The target was aspartate 1-decarboxylase, with this sequence: MLRKLLKSKLHRATLTGAELHYEGSLGVDEDLLKAAGLQPNEAVHVWNVNNGSRLQTYVVPAPAGSGAVCLYGSVARKGQAGDVVIIAAFGWMDEEEARVHRPQVVLLGEGNQVKAVR

The starting design was a 75-residue helical minibinder: GKLERFFRAARKSANAFLRNFANIVRAYRRRMREKRAEGASRAELRREMRRYADYGGILFDRHMRRIRELARAAA

Predicted complex (target, then binder):
Amino acid sequence: MLRKLLKSKLHRATLTGAELHYEGSLGVDEDLLKAAGLQPNEAVHVWNVNNGSRLQTYVVPAPAGSGAVCLYGSVARKGQAGDVVIIAAFGWMDEEEARVHRPQVVLLGEGNQVKAVR
Amino acid sequence: GKLERFFRAARKSANAFLRNFANIVRAYRRRMREKRAEGASRAELRREMRRYADYGGILFDRHMRRIRELARAAA
């Protein structure tokens, strides 16, 4: 039996932009993707703390070290620069994997700097 | 008045852009040092440079859109 579990999340990222005229996705600093174990094009949920909106999209790499977290395309209507979001990824695991799984939580601070990884 | 509010908001937007752009420049310099130390080819270095330049352009476009919005509101 496969179970769908929280794989990882970027907790309290600050959006650095929302751009309607670009191809739809969530651009995320490559260093943050690596810290959260996210691959390019991996599906994520974005939960906006400021306005309560929820959306699903995929991540694309933004320049490493930039601190970028940006909504592109139609999802850009779901937030604005300065909003605080939670970016969560889920994965399917068998019973053995699920039993020992611990989600990777990346806590972010000012400038989207990594404060801690748990 | 309207004009004073415009310049105050426009300055705030410009300061935010300059901070974000400075961060991109620092990140770019660090990344290029890393890539050169790894023996990256000239083509790889050019690709990395373009990624940082493209994002800098996005930041500038957002700032200019904000300025145009503020100017319209002050008219």
């Amino acid at each position: 039996m496969l179970r769908k579990l929280l794989k990882s999340k970027l907790h309290r990222a600050t959006l650095t932009g929302a751009e309607l005229h670009y191809e739809g996705s969530l651009g995320v600093d490559e260093d943050l993707l690596k810290a959260a174990g996210l691959q390019p094009n991996e599906a994520v949920h974005v939960w906006n703390v400021n306005n309560g909106s929820r959306l699903q999209t995929y991540v694309v790499p933004a320049p490493a070290g930039s601190g970028a977290v940006c909504l592109y395309g139609s999802v850009a209507r779901k937030g604005q620069a300065g909003d605080v979001v939670i970016i969560a990824a889920f994965g399917w695991m068998d019973e053995e994997e699920a039993r020992v799984h611990r989600p990777q939580v990346v806590l972010l601070g000012e400038g989207n700097q990594v404060k801690a990884v748990r | 008045g309207k004009l004073e509010r415009f310049f105050r908001a426009a300055r705030k937007s410009a300061n935010a852009f300059l901070r974000n752009f400075a961060n991109i420049v620092r990140a770019y310099r660090r990344r290029m040092r890393e890539k050169r130390a790894e023996g990256a080819s000239r083509a790889e270095l050019r690709r990395e440079m373009r990624r940082y330049a493209d994002y800098g352009g996005i930041l500038f476009d957002r700032h200019m859109r904000r300025i145009r919005e503020l100017a319209r509101a002050a008219a």

The site combined a target loop, Pro63 to Ala68, with neighbouring strands bearing Gly17, Glu19 and Tyr72, and the acidic pair Glu30 and Asp31. Its many small residues left main chain open to hydrogen bonding. The binder's first helix lay against the loop, while its second ran from Arg51, paired with target Glu30, to Arg62 and Arg65, both paired with target Glu19. Every structure and outcome here was computed, and none was measured.

The first step, Y52I, was predicted to destabilize the complex relative to the starting design, which served as the baseline until a variant beat it. Tyr52, on the binder's second helix, had rested against target Pro63 and hydrogen-bonded to the backbone of Ala64. With isoleucine there was no reliable placement of the binder. Aromatic faces sit well on proline rings, and losing both that face and the hydroxyl was the likely cost.

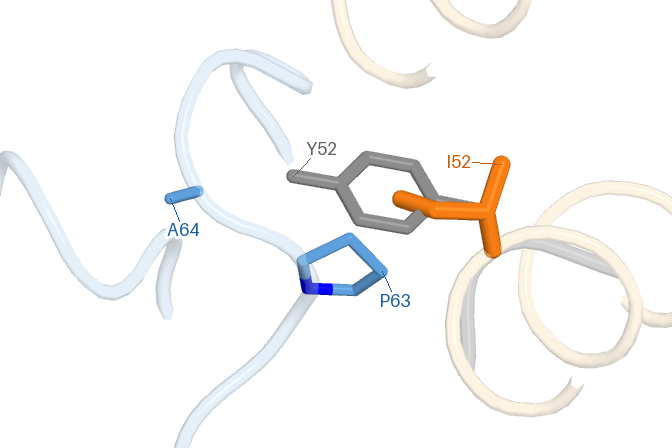
Y52I overlaid on the earlier pose near target Pro63 and Ala64, with the old side chain gray, the new one orange and target residues blue. In every panel, a dashed line is a polar contact in that particular model; the description keeps to bonds found in a majority of the models.

For R62H, also on the second helix, predicted binding came out level with the baseline, so arginine stayed. It had formed a salt bridge with target Glu19, lain against Gly17 and hydrogen-bonded to the Thr16 backbone. Histidine gave all that up for a contact with target Ala81, which suggested that the arginine's interactions had little net value.

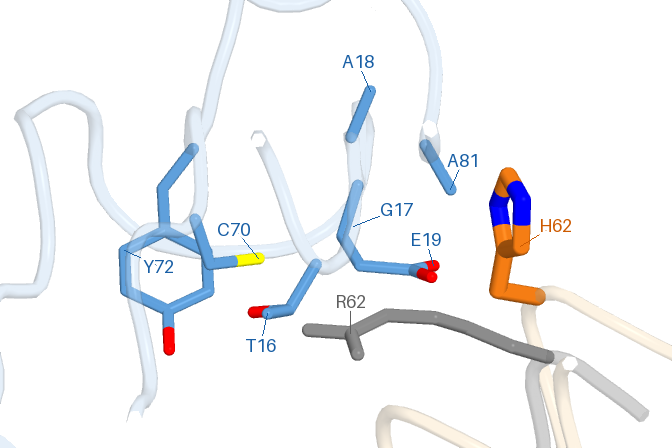
R62H with target Thr16 to Glu19, Tyr72 and Ala81.

The predicted effect of N23D was weaker binding. Asn23, on the binder's first helix, had only grazed target Gly65, yet the aspartate variant had no well-defined pose. A carboxylate cannot donate hydrogen bonds as an amide can, and its charge may have been unwelcome beside the loop's carbonyl oxygens.

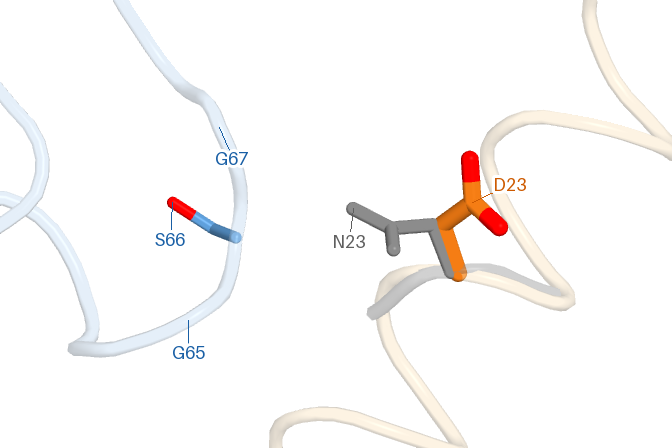
N23D superimposed on the earlier pose, beside target Gly65, Ser66 and Gly67.

In terms of predicted binding, Y52W was a large step backward. The tyrosine's fit against target Pro63 and Ala64 gave way to a complex that could not be modelled with confidence. Being aromatic was evidently not enough: the indole is bulkier and holds its hydrogen-bond donor in a different place.

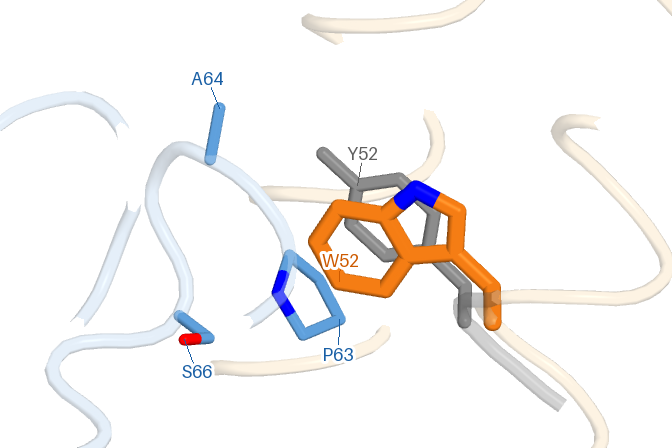
Y52W laid onto the earlier pose, with target Pro63, Ala64 and Ser66.

Between the baseline and Y55I, the better predicted binder was the baseline, by a wide margin. Tyr55, a turn along from binder Tyr52, had tied together separate parts of the target, nestling against Pro63 and Ala68 while hydrogen-bonding to Thr16. The variant found no dependable pose, presumably because a short, purely nonpolar side chain could not make that connection.

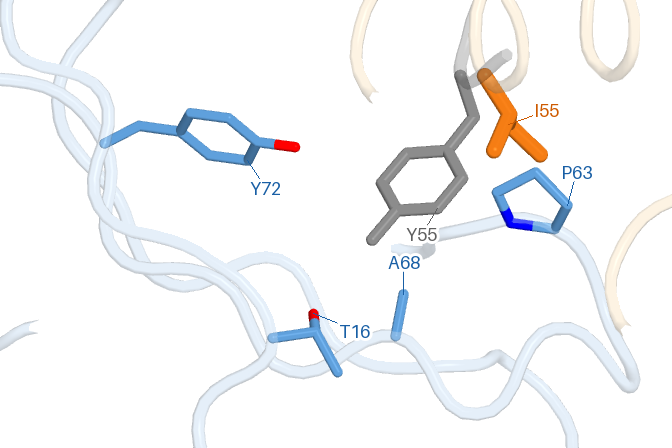
Y55I on the earlier pose, among target Thr16, Pro63, Ala68 and Tyr72.

R30L left the computed stability of the complex about unchanged and was not kept. Arg30, on the binder's first helix, had formed a salt bridge with target Asp31, whereas leucine made no lasting contact. The bridge looked dispensable, although the binder also sat differently, which complicated the comparison.

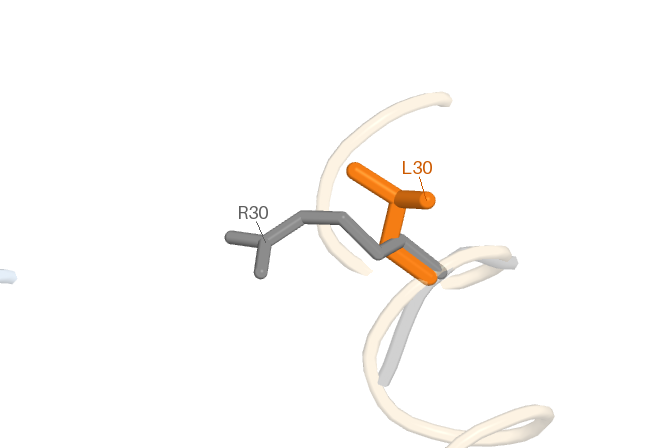
R30L with the old binder laid onto the new pose and no target residue near enough to draw.

For I24N, the prediction was a loss of binding relative to the baseline. Ile24, on the binder's first helix, had leaned on target Ser66, and with asparagine the binding mode became uncertain. The polar amide may have been a poor substitute for a branched hydrocarbon surface against the loop.

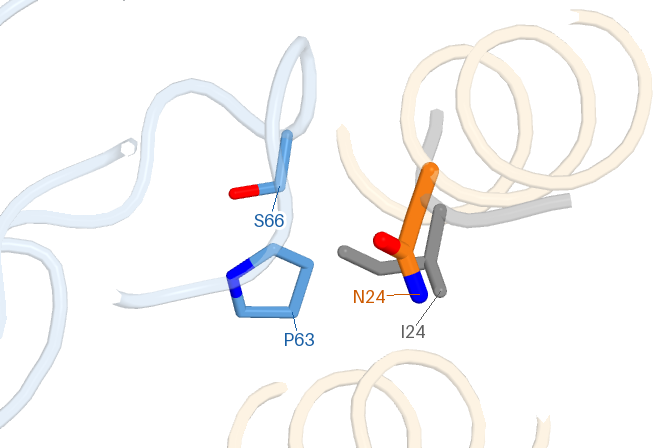
I24N beside target Pro63 and Ser66.

The expected effect of R62P was that binding weakened. The arginine's contacts with target Thr16, Gly17 and Glu19 were removed, and no convincing pose emerged. Since histidine had shed the same contacts harmlessly, the likelier trouble was proline itself, which lacks a backbone NH and tends to kink a helix.

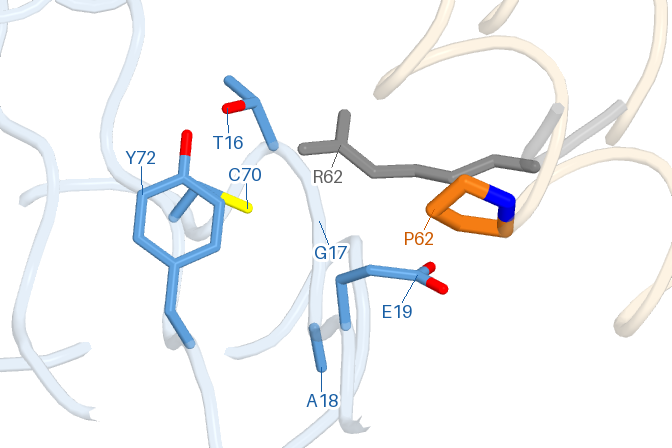
R62P with target Thr16 to Glu19, Cys70 and Tyr72.

In modelled binding, N23R was an improvement, and it became the baseline. Where asparagine had merely brushed target Gly65, arginine lay along Ser66 and hydrogen-bonded to the backbones of Gly65, Ser66 and Gly111. A long, positively charged donor suits exposed carbonyls, a reading that also fitted the poorer result with aspartate. The bridge from binder Arg30 to target Asp31 disappeared, again suggesting that it mattered little.

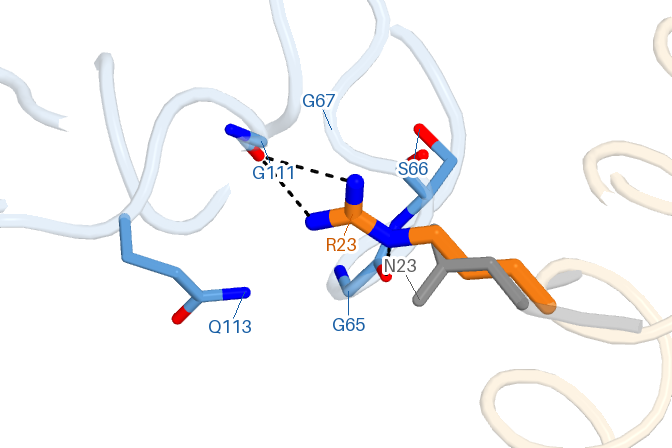
N23R with target Gly65, Ser66, Gly67, Gly111 and Gln113.

Of the new baseline and its Y52L variant, the baseline was predicted to bind far better. Leucine could supply neither a flat ring for target Pro63 nor a hydrogen bond to Ala64, and the binder's position was left unresolved. As with isoleucine, hydrophobic bulk alone seemed insufficient here.

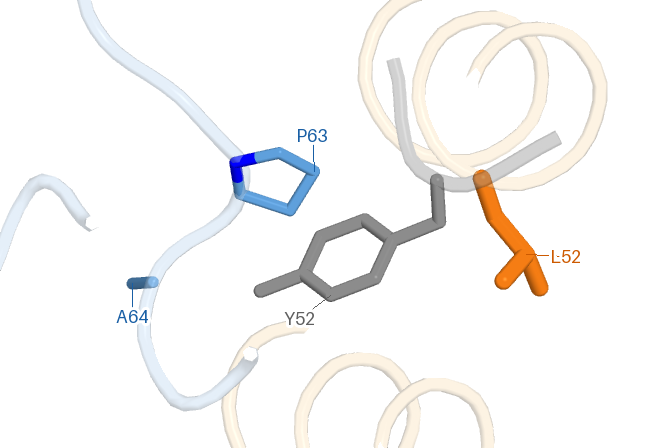
Y52L overlaid on the earlier pose, next to target Pro63 and Ala64.

D61R was computed to stabilize the complex and was carried forward. Asp61, on the binder's second helix, had scarcely reached target Tyr22. Arginine hydrogen-bonded to that tyrosine and formed a salt bridge with target Glu19, while binder Tyr55 picked up a contact with target Cys70. Swapping a short acid for a long base near a glutamate plausibly turned repulsion into attraction.

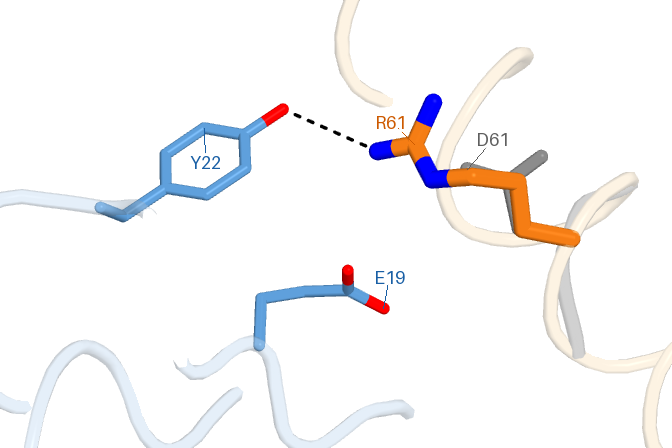
D61R with target Glu19 and Tyr22, the old binder laid onto the new pose.

For R23Y, the result was a large loss in predicted binding. The binder's arginine had been lying on target Ser66 and donating hydrogen bonds to the Gly65 and Gly111 backbones; the tyrosine variant had no trustworthy pose. A rigid, neutral ring probably could not follow the arginine's path between those loops.

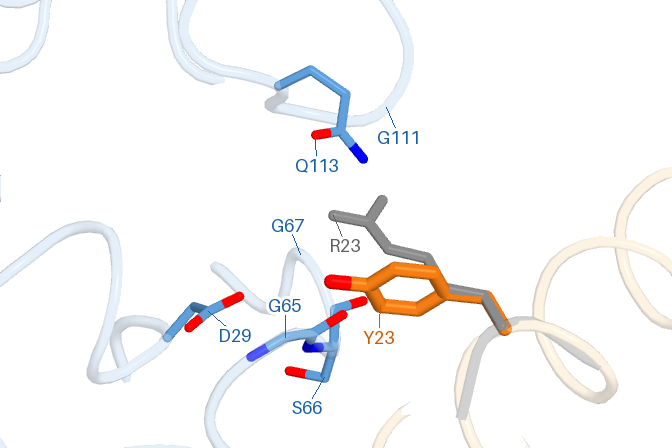
R23Y on the earlier pose, with target Asp29, Gly65 to Gly67, Gly111 and Gln113.

The predicted effect of R62T was stronger binding, and this change joined the baseline. With binder Arg61 now engaging target Glu19, Arg62 had been left touching only target Ala81. Threonine settled against target Gly17, where the absence of a side chain may favor a compact partner. Elsewhere, binder Arg65 gained a hydrogen bond to the target's Ala18 backbone, and binder Arg23 traded its bonds to target Gly65 and Gly111 for packing against Gly111, so the gain need not have been wholly local.

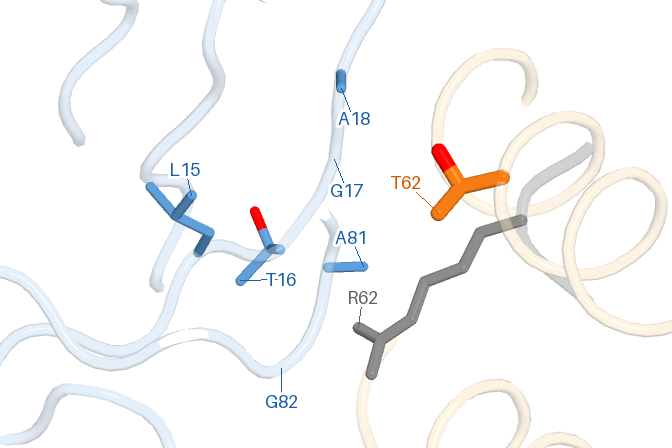
R62T with target Leu15 to Ala18, Ala81 and Gly82.

In predicted binding, T62S was a step backward. Serine kept the contact with target Gly17 and even added a hydrogen bond to the Ala18 backbone, but salt bridges from binder Arg31 to target Glu30 and from binder Arg65 to target Glu19 were lost. Threonine's extra methyl may have helped seat the helix in a way that the new bond could not replace.

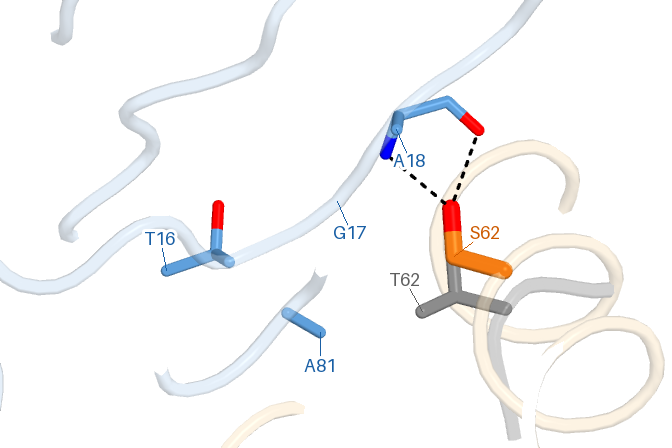
T62S beside target Thr16, Gly17, Ala18 and Ala81.

Between R65H and the baseline, neither was clearly the better predicted binder, and arginine was retained. Arg65, toward the end of the binder's second helix, had engaged both the Glu19 carboxylate and the Ala18 backbone of the target. Histidine held no persistent contact at all. Perhaps binder Arg61 already satisfied that glutamate well enough.

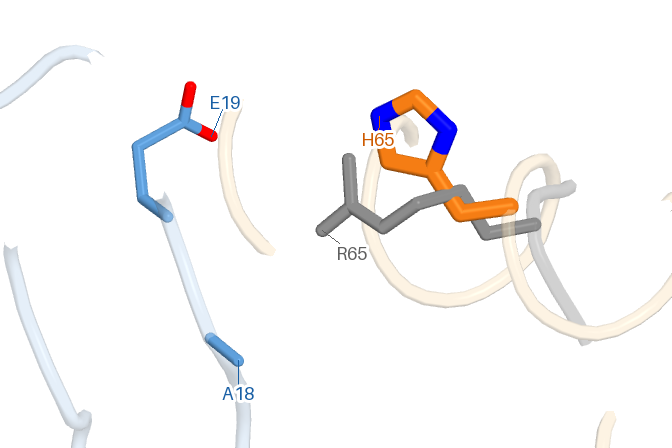
R65H near target Ala18 and Glu19.

I58L left the modelled complex about as stable as before, so the baseline stood. Ile58, on the binder's second helix, had pressed against target Tyr72, and leucine did likewise while also reaching Cys70. This patch appeared to accept either aliphatic shape, with no reward for the added contact.

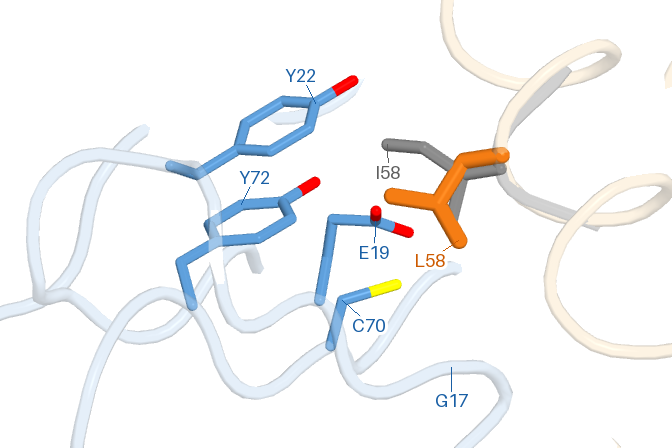
I58L among target Gly17, Glu19, Tyr22, Cys70 and Tyr72.

For E69N, predicted binding was at parity with the baseline, and the change was not adopted. Neither glutamate nor asparagine at this position, late in the binder's second helix, engaged the target consistently, so there was presumably little to gain or lose by removing the charge.

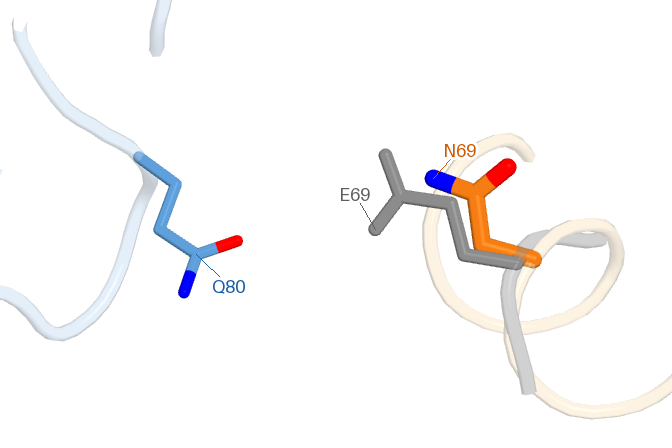
E69N with target Gln80.

The expected effect of Y52D was weaker binding. Aspartate still touched target Pro63 but lost the tyrosine's hydrogen bond to the Ala64 backbone. Binder Arg31 took up that backbone instead, bonding to and resting on target Ala64 while abandoning its salt bridge with target Glu30. The rearrangement apparently did not make up for the missing ring and hydroxyl.

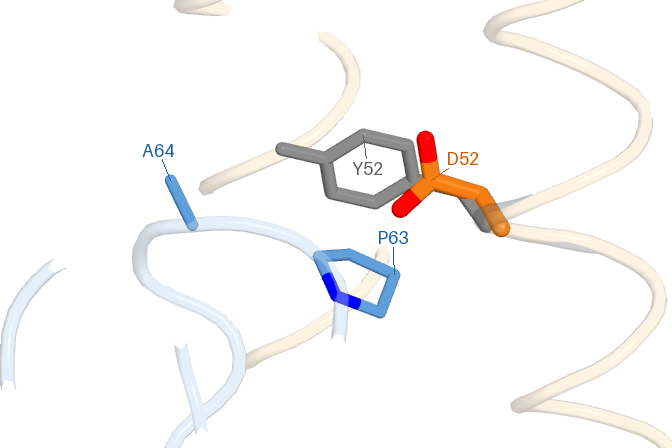
Y52D beside target Pro63 and Ala64.

In computed binding, I24T was an improvement over the baseline and was kept. By now the binder's isoleucine only skimmed target Ser66, and threonine did the same. Farther off, binder Thr62 gained a hydrogen bond to the target's Ala18 backbone, while binder Arg31 and Arg65 lost their bridges to target Glu30 and Glu19, respectively. These contacts did not clearly explain the gain. Threonine preserves the beta branching that asparagine lacks, which may have mattered, though the two were tried on different baselines.

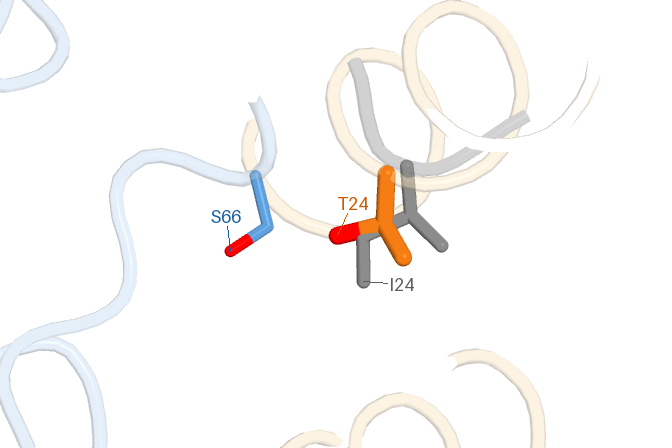
I24T next to target Ser66.

The best design overall carried N23R/I24T/D61R/R62T, had a confidently modelled interface and was predicted to bind far better than the start. Its sequence was: GKLERFFRAARKSANAFLRNFARTVRAYRRRMREKRAEGASRAELRREMRRYADYGGILFRTHMRRIRELARAAA

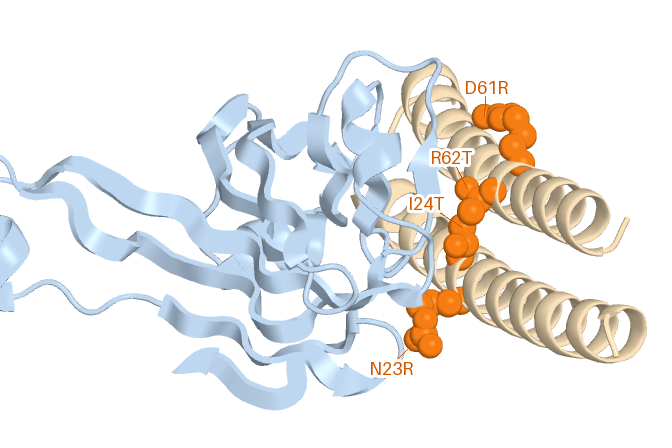
The whole final complex, with the target pale blue, the binder pale orange and the side chains of N23R/I24T/D61R/R62T as orange spheres.

Taken together, the predictions favored a binder anchored by Tyr52 and Tyr55, their rings against target Pro63 and their hydroxyls available to the Ala64 backbone and Thr16. Aliphatic, acidic and larger aromatic replacements all fared worse at binder position 52, as did isoleucine at 55. Beside this core, binder position 58 took either isoleucine or leucine against target Tyr72. Binder Arg51 paired with target Glu30 in both the starting and final models, but its importance was never tested.

Around the core, the models preferred arginine at binder position 23, reaching toward target Ser66 and Gly111, and at 61, facing target Glu19. They favored compact, branched threonine at binder position 24 and, with Arg61 in place, at 62 over target Gly17. The binder residues to avoid were aspartate or tyrosine at 23, asparagine at 24, aspartate at 61, and proline or serine at 62. Binder positions 30, 65 and 69 each tolerated the loss of a charge, so a salt bridge in a model was not by itself evidence that the predicted binding depended on it.